# A minibinder against a bacterial HicB family protein

The starting design was a 90-residue minibinder set against the strands, loops and one helical stretch of a bacterial HicB family protein. All structures and binding outcomes described here were computed rather than measured.

Target sequence: MNTADRYTYRVVWSDEDQEYVGTVAELPSLSWLAADSAEALVGIRRLAADVVKDMEAAGETPPLPLHDRHYSGKFQVRIPPEIHRRLALEAAEDHISLNRLIAARLA

Starting design: SIYIPFQNEGQENRGKRMTERIIAEILEEVDAPYTIDFEKNGAELIAVVTFPELNVEPIIITRRISPMGIHYLIEFGDESFEFEADEINQ

A model of the two together, with the target as the first chain:
């Protein structure tokens, strides 16, 4: 079982390349271009698997699949002060915490 | 860090276009004609920029792909510059 089997893949048409471009979120430099969208997906999946094997053989740790990562739900963001003020005032007017307001907006 | 060799023609052509854009930016204020010749060497895409009307050394741009980013080395005479393009939409 290759770790790359659990990676997040996308296939998107590129007007510039006039082909479908397969990409993988965990290995952002990789792509596979093909005229057929299914071929782009198979190609990028195969490439990612090969890269993971090569990284392991070179003693490099491949990235953990996004799905397998731990997410505590606690994180920090930086936002413009005007947006921060607007959210804080809205939360106060609604008699809820800023965290609760933001969580409701992100749901 | 490993470098990833070319996998298909579409990737190669895309790499050439990205390198040509970098060359155009470097030479934006240069009014001399130039030619670009591409070579491949393992995982490297090499652009040789020659100025037929000037008596100067060529500019050599080497592009390599690692799992997490795309690396460029620009060489001109004794000088060199390196940078990475960290975005997947280069």
């Amino acid at each position: 079982m290759n770790t790359a089997d659990r990676y997040t893949y996308r296939v998107v048409w590129s007007d510039e390349d006039q082909e479908y471009v397969g990409t993988v979120a965990e290995l952002p430099s990789l792509s596979w271009l093909a005229a057929d969208s299914a071929e782009a997906l198979v190609g990028i999946r195969r490439l990612a698997a090969d890269v993971v094997k090569d990284m392991e053989a070179a003693g490099e740790t491949p990235p953990l699949p996004l799905h397998d990562r731990h997410y505590s739900g606690k994180f920090q963001v930086r936002i413009p002060p005007e947006i921060h003020r607007r959210l804080a005032l809205e939360a106060a007017e609604d008699h809820i915490s800023l965290n609760r307001l933001i969580a409701a907006r992100l749901a | 860090s490993i470098y990833i060799p070319f996998q298909n023609e579409g990737q190669e052509n895309r790499g050439k276009r990205m390198t040509e854009r970098i060359i155009a930016e470097i030479l934006e204020e240069v009014d001399a004609p130039y030619t670009i010749d591409f070579e491949k060497n393992g995982a490297e895409l090499i652009a040789v920029v020659t100025f037929p009307e000037l008596n100067v050394e060529p500019i050599i741009i080497t592009r390599r792909i690692s799992p997490m980013g795309i690396h460029y080395l620009i060489e001109f005479g004794d000088e060199s510059f390196e940078f990475e393009a960290d975005e997947i939409n280069q």

The binder's N-terminal loop laid I2, I4, Q7 and N8 across a largely nonpolar surface that included target W32, L47, V51 and M55. From the binder's first helix, Q11 hydrogen-bonded to the backbone of target S31, while R14, R17 and R21 formed salt bridges with an acidic target loop, E16 and D17. Binder residues 65 to 68 sat around target P28 and S29. This design was the first lead.

## 1. I2R

The I2R mutant was predicted to bind more weakly than the current lead. In the N-terminal loop, isoleucine had rested against target D54 and M55, with a backbone hydrogen bond to E60. Arginine only grazed target A58 and E60, suggesting that the site preferred a compact nonpolar group.

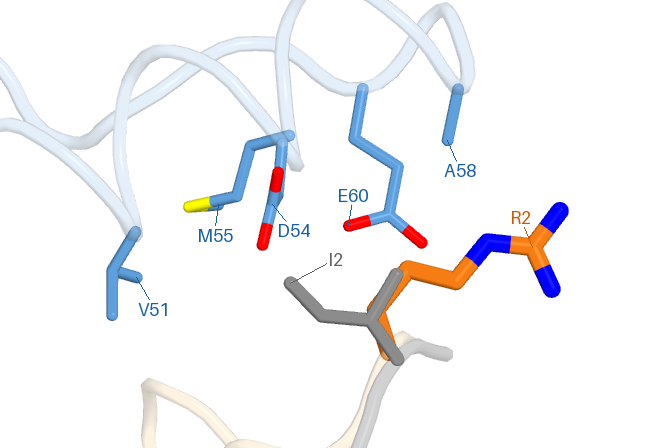
I2R near target V51, D54, M55, A58 and E60, with the old side chain gray, the new one orange and target residues blue. Each close-up shows one of several predicted models, with close polar atoms joined by dashes; the discussion ignores those that don't recur across predictions.

## 2. Q11S/P67Y

The Q11S/P67Y mutant was expected to bind far worse, and no reliable pose emerged. Binder Q11 had bonded to the target S31 backbone, while loop residue P67 had met target S29 through its backbone and nestled against V51 and M55. Serine may have been too short or tyrosine too large; their effects were not separated.

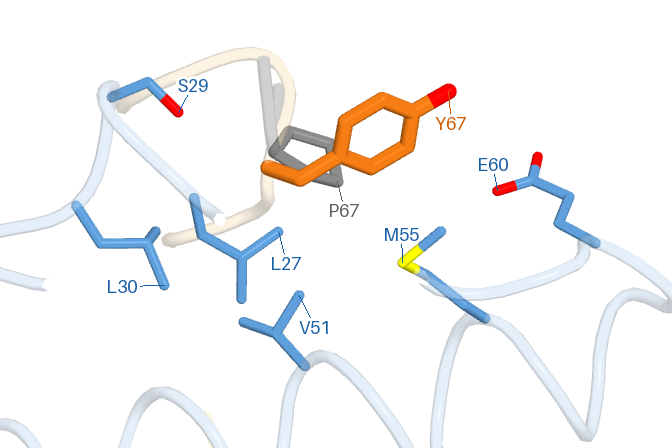
P67Y among target L27, S29, L30, V51, M55 and E60.

## 3. G10W

The verdict on G10W was much poorer predicted binding. Glycine, in the first helix, had lain just within reach of target E19 and L33. With tryptophan the binder could not be placed confidently, perhaps because the indole ring had no room.

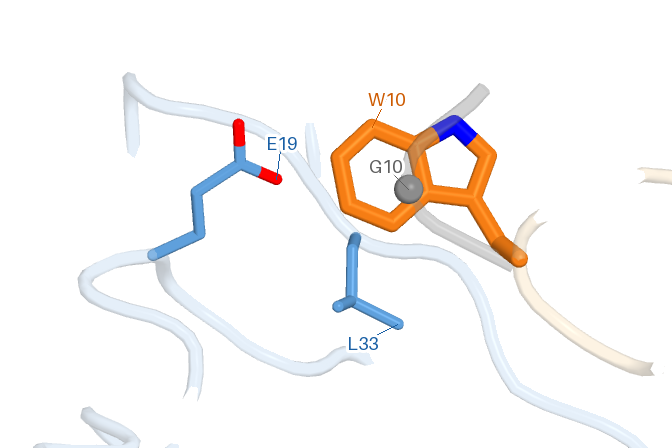
G10W beside target E19 and L33.

## 4. S66T

In modelled binding, S66T was neither a gain nor a loss, and serine was retained. This third-strand position bonded to target S29 through its backbone, which threonine also did. Binder R17 gained packing against target D17 without evident benefit.

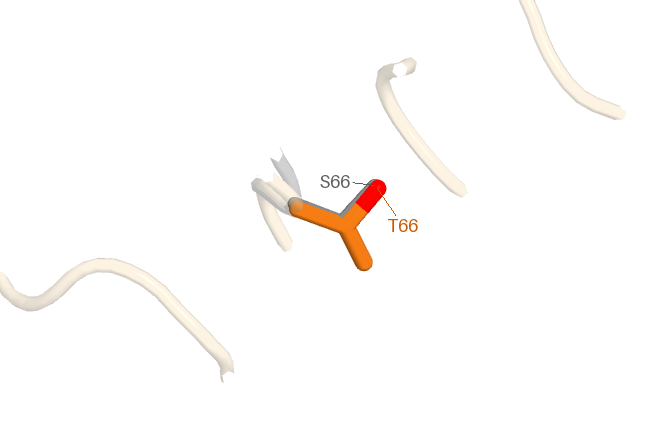
S66T, with no target residue near enough to be drawn.

## 5. R17Y

For R17Y, the calculation returned severely impaired binding. Arginine had reached from the first helix to form a salt bridge with target D17, and the mutant had no dependable pose. The interface as it then stood may have relied on that charge pair.

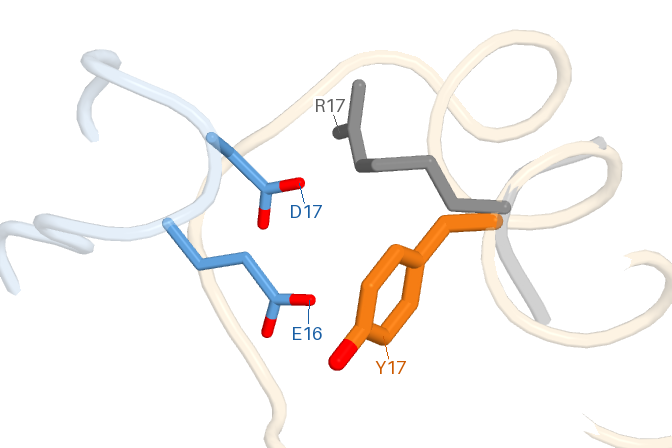
R17Y laid onto the earlier design's pose, beside target E16 and D17.

## 6. N8Q

With N8Q, predicted affinity was gained, and the mutant became the current lead. Glutamine preserved this loop position's packing against target W32 and its hydrogen bond to the L33 backbone, and added packing against L33. The extra methylene probably supplied nonpolar contact while keeping the amide available. Binder Q11 ceased to pack against target S31 but kept its hydrogen bond.

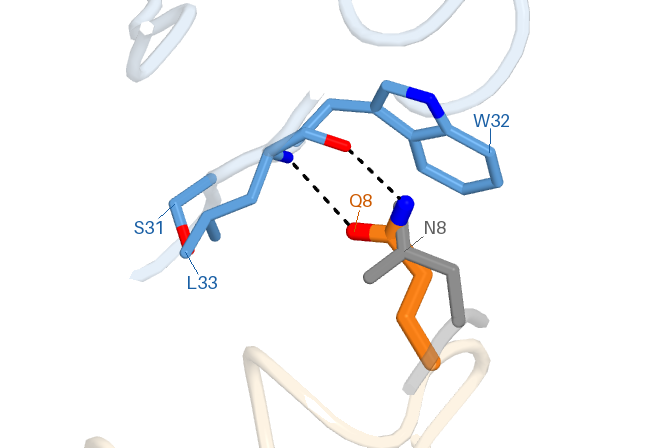
N8Q beside target S31, W32 and L33.

## 7. Q11L/I70F

Computed binding of Q11L/I70F was far weaker than that of the current lead, with no trustworthy placement. Leucine could not reproduce the hydrogen bond from binder Q11 to the target S31 backbone. Phenylalanine, however, also enlarged a fourth-strand residue that had skimmed target S29, so either replacement could have been responsible.

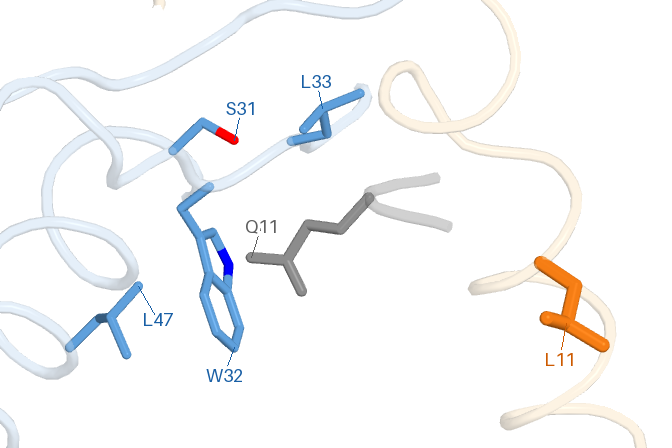
Q11L laid onto the earlier design's pose, near target S31, W32, L33 and L47.

## 8. G10Y

The G10Y mutant was predicted to bind far worse. Glycine had made only glancing contact with target L33, and tyrosine left the binding geometry uncertain. As with tryptophan, a ring may have prevented the helix from approaching closely.

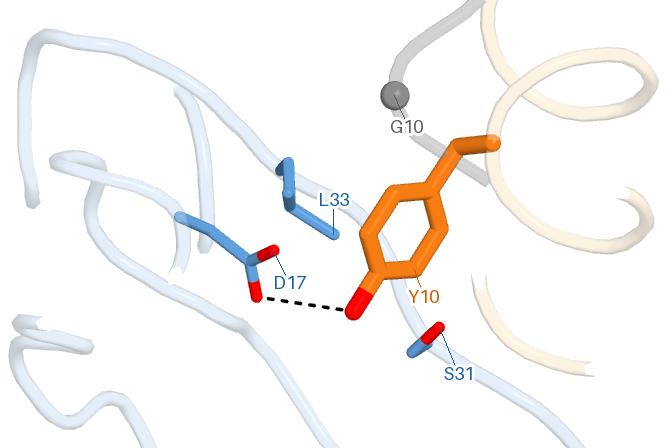
G10Y near target D17, S31 and L33.

## 9. Q7F/I65R

For Q7F/I65R, the conclusion was much poorer modelled binding. Binder Q7, in the N-terminal loop, had leaned on target W32, and I65, in the third strand, on target S29. The mutant yielded no credible complex, so the cost of the aromatic ring could not be distinguished from that of the new charge.

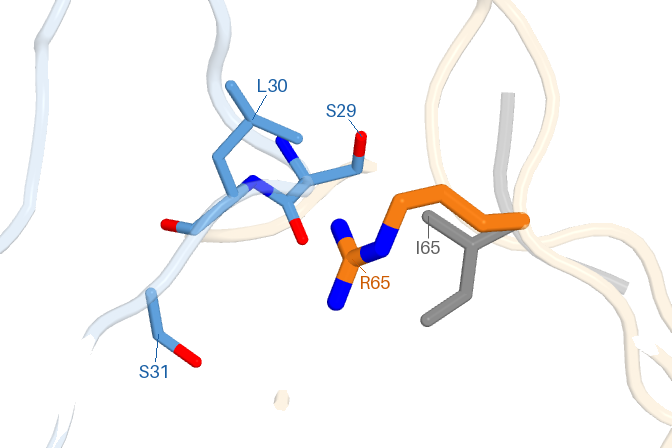
I65R laid onto the earlier design's pose, beside target S29, L30 and S31.

## 10. G10M

In predicted binding, G10M was a long step backward from the current lead. Even flexible methionine gave no settled pose where glycine had brushed target L33. Size, more than aromaticity, therefore seemed to be the difficulty.

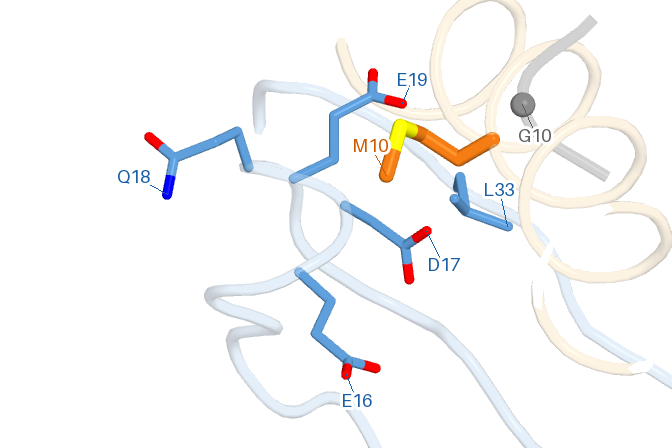
G10M laid onto the earlier design's pose, near target E16, D17, Q18, E19 and L33.

## 11. R21K

The prediction for R21K was greatly impaired binding. Arginine, in the first helix, had formed a salt bridge with target E16. Lysine conserved the charge, yet no reliable arrangement was found, suggesting that reach or hydrogen-bond geometry mattered more than charge alone.

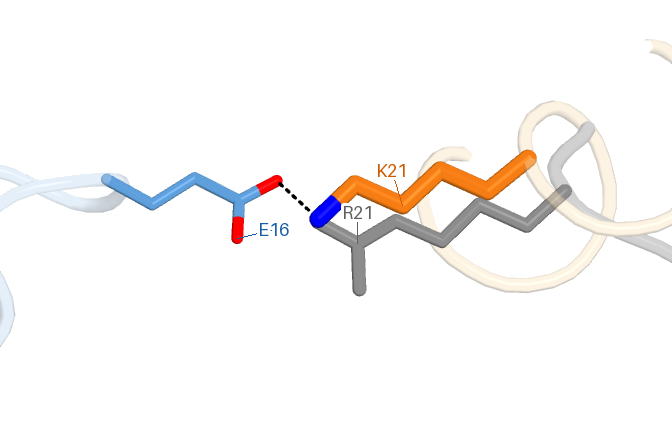
R21K beside target E16.

## 12. Q8F

As a result of Q8F, predicted affinity was lost. Phenylalanine still lay against target W32 and L33 but could not hydrogen-bond to the L33 backbone. Binder D86 and E87 picked up contacts around target P28 and S29 without making up the deficit, which pointed to the value of an amide at position 8.

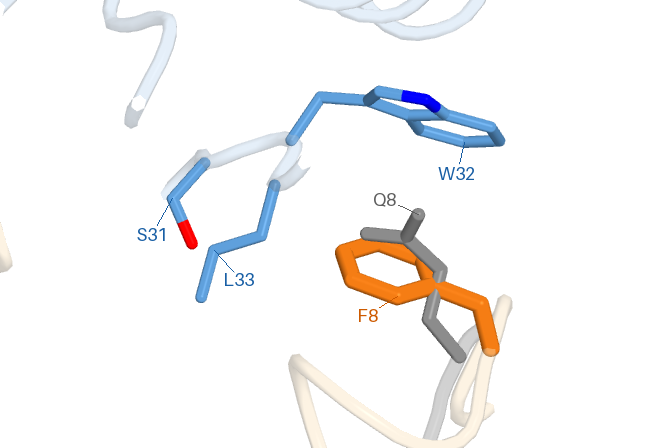
Q8F beside target S31, W32 and L33.

## 13. G69A

Modelled binding of G69A was stronger than that of the current lead, and the replacement was carried forward with N8Q. Like glycine, alanine at this fourth-strand position scarcely met target S29. Elsewhere, binder D86 gained packing against target P28 as binder M68 lost it. Binder E87 formed a backbone-to-backbone hydrogen bond with target P28 and settled against S29. Alanine may have acted indirectly by stiffening the strand, although similar contacts had appeared in Q8F without a net gain.

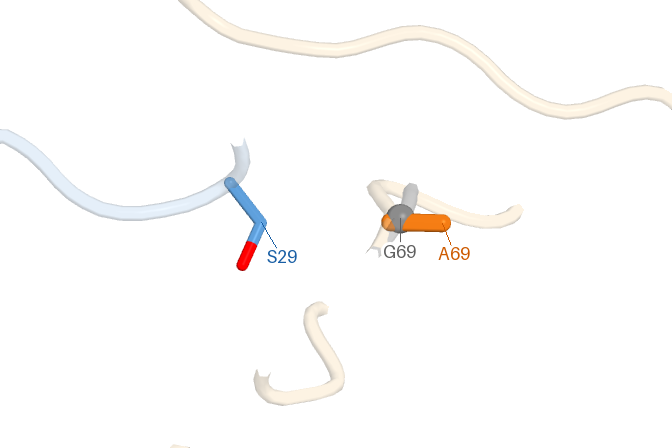
G69A near target S29.

## 14. L54K

The L54K mutant was expected to bind far worse and could not be positioned with confidence. Binder L54 lay in a loop with no persistent target contact, so the interface did not explain the result. A charge there may have disturbed the binder's own fold.

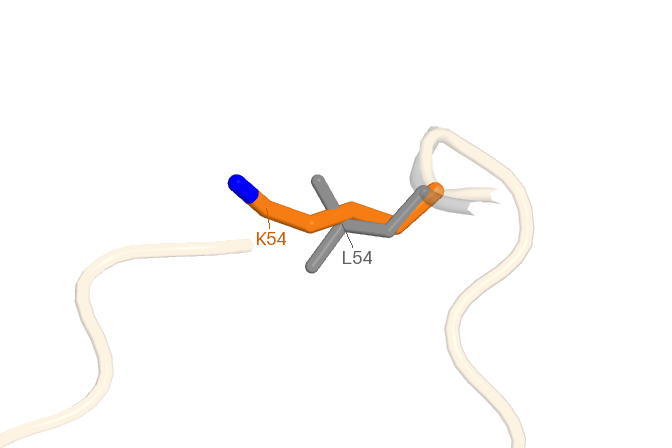
L54K laid onto the earlier design's pose, with no target residue near enough to be drawn.

## 15. S1N

The finding for S1N was essentially unaffected predicted binding, and serine stayed. Its backbone hydrogen bond to target E60 gave way to a faint contact in the mutant, suggesting that this bond at the chain's tip contributed little.

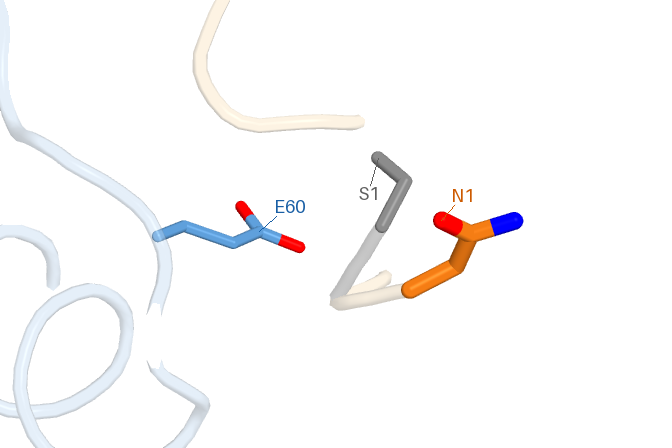
S1N beside target E60.

## 16. G15A/R21Y

In computed binding, G15A/R21Y improved on the current lead, and both first-helix replacements were kept. Tyrosine exchanged the salt bridge with target E16 for a hydrogen bond and packing, as suits a hydroxyl carried on a broad ring. Position 15 had no lasting target contact before or after, but alanine may have stabilized the helix. Neither replacement could be credited alone. Binder I88 meanwhile lost contact with target A25.

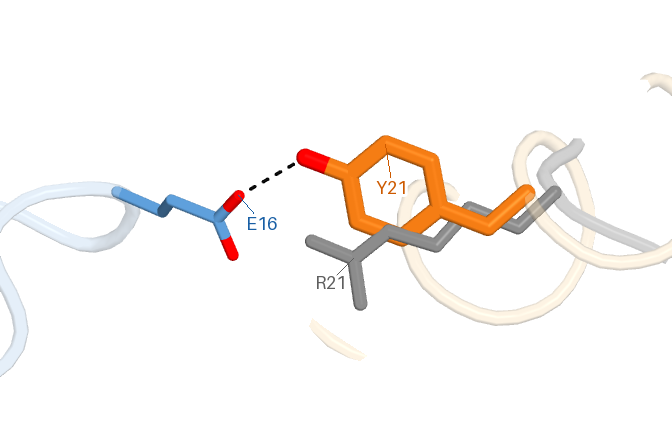
R21Y beside target E16.

## 17. R17Y

On this background, the calculation for R17Y returned roughly unaltered binding, and arginine was retained. Tyrosine kept the packing against target E16 and replaced the salt bridge to D17 with a hydrogen bond and packing. Binder Y21 stopped packing against target E16, as did binder E87 against target L30. The replacements adopted since the fifth mutant had perhaps made the charge pair dispensable.

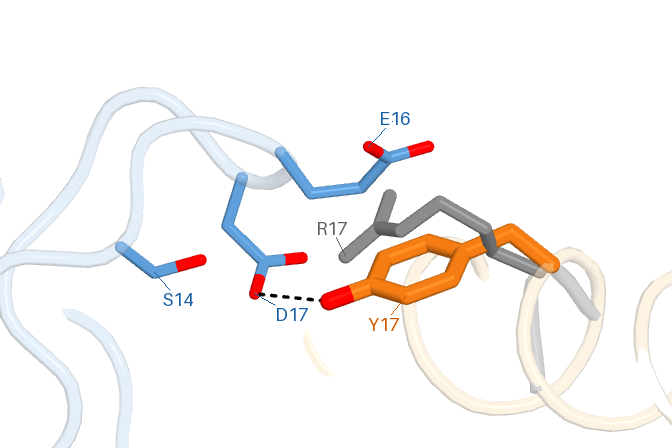
R17Y near target S14, E16 and D17.

## 18. Q11I/I88M

With Q11I/I88M, much predicted affinity was lost. Isoleucine at position 11 touched target S31 but could not bond to its backbone. In the C-terminal loop, methionine gave up the packing of I88 against target T23 and P28. Binder R14 also lost packing against target D17 and V21, and binder E87 against target L30. Either replacement, or both, could have loosened the interface.

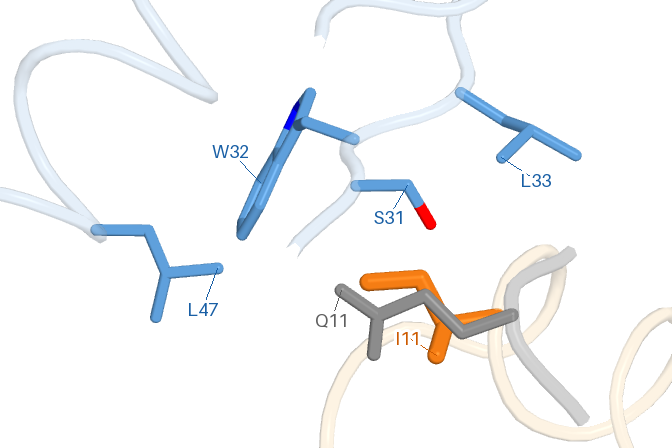
Q11I near target S31, W32, L33 and L47.

## The final design and the target's preferences

The best design was N8Q/G15A/R21Y/G69A. It was predicted to bind far better than the start, and its interface was modelled with confidence.

Final sequence: SIYIPFQQEGQENRAKRMTEYIIAEILEEVDAPYTIDFEKNGAELIAVVTFPELNVEPIIITRRISPMAIHYLIEFGDESFEFEADEINQ

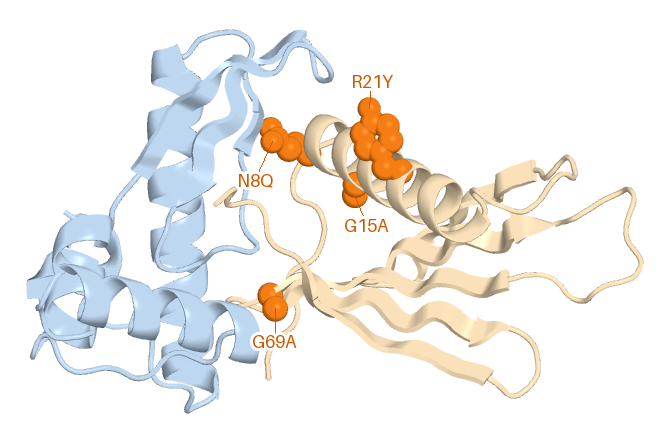
The whole final complex, with the target pale blue, the binder pale orange and side chains that differ from the start as orange spheres.

The predictions favored compact nonpolar binder residues, I2, I4 and P67, over target V51 and M55. Along target S31 to L33 they favored amides able to bond to the backbone: glutamine did best at binder position 8, and Q11 also appeared important, although it was only ever replaced alongside another residue. Around target P28 and S29, the binder held on through backbone hydrogen bonds from S66, P67 and E87, supported by packing from I70, D86 and I88.

The target's acidic E16 and D17 suited long hydrogen-bond donors: binder R14, arginine at 17 (or tyrosine, in the final background only), and Y21 introduced together with A15. Alanine was also preferred to glycine at binder position 69, despite little direct contact.

The predictions disfavored large side chains at binder position 10, arginine at 2, phenylalanine at 8, and lysine at either 21 or 54.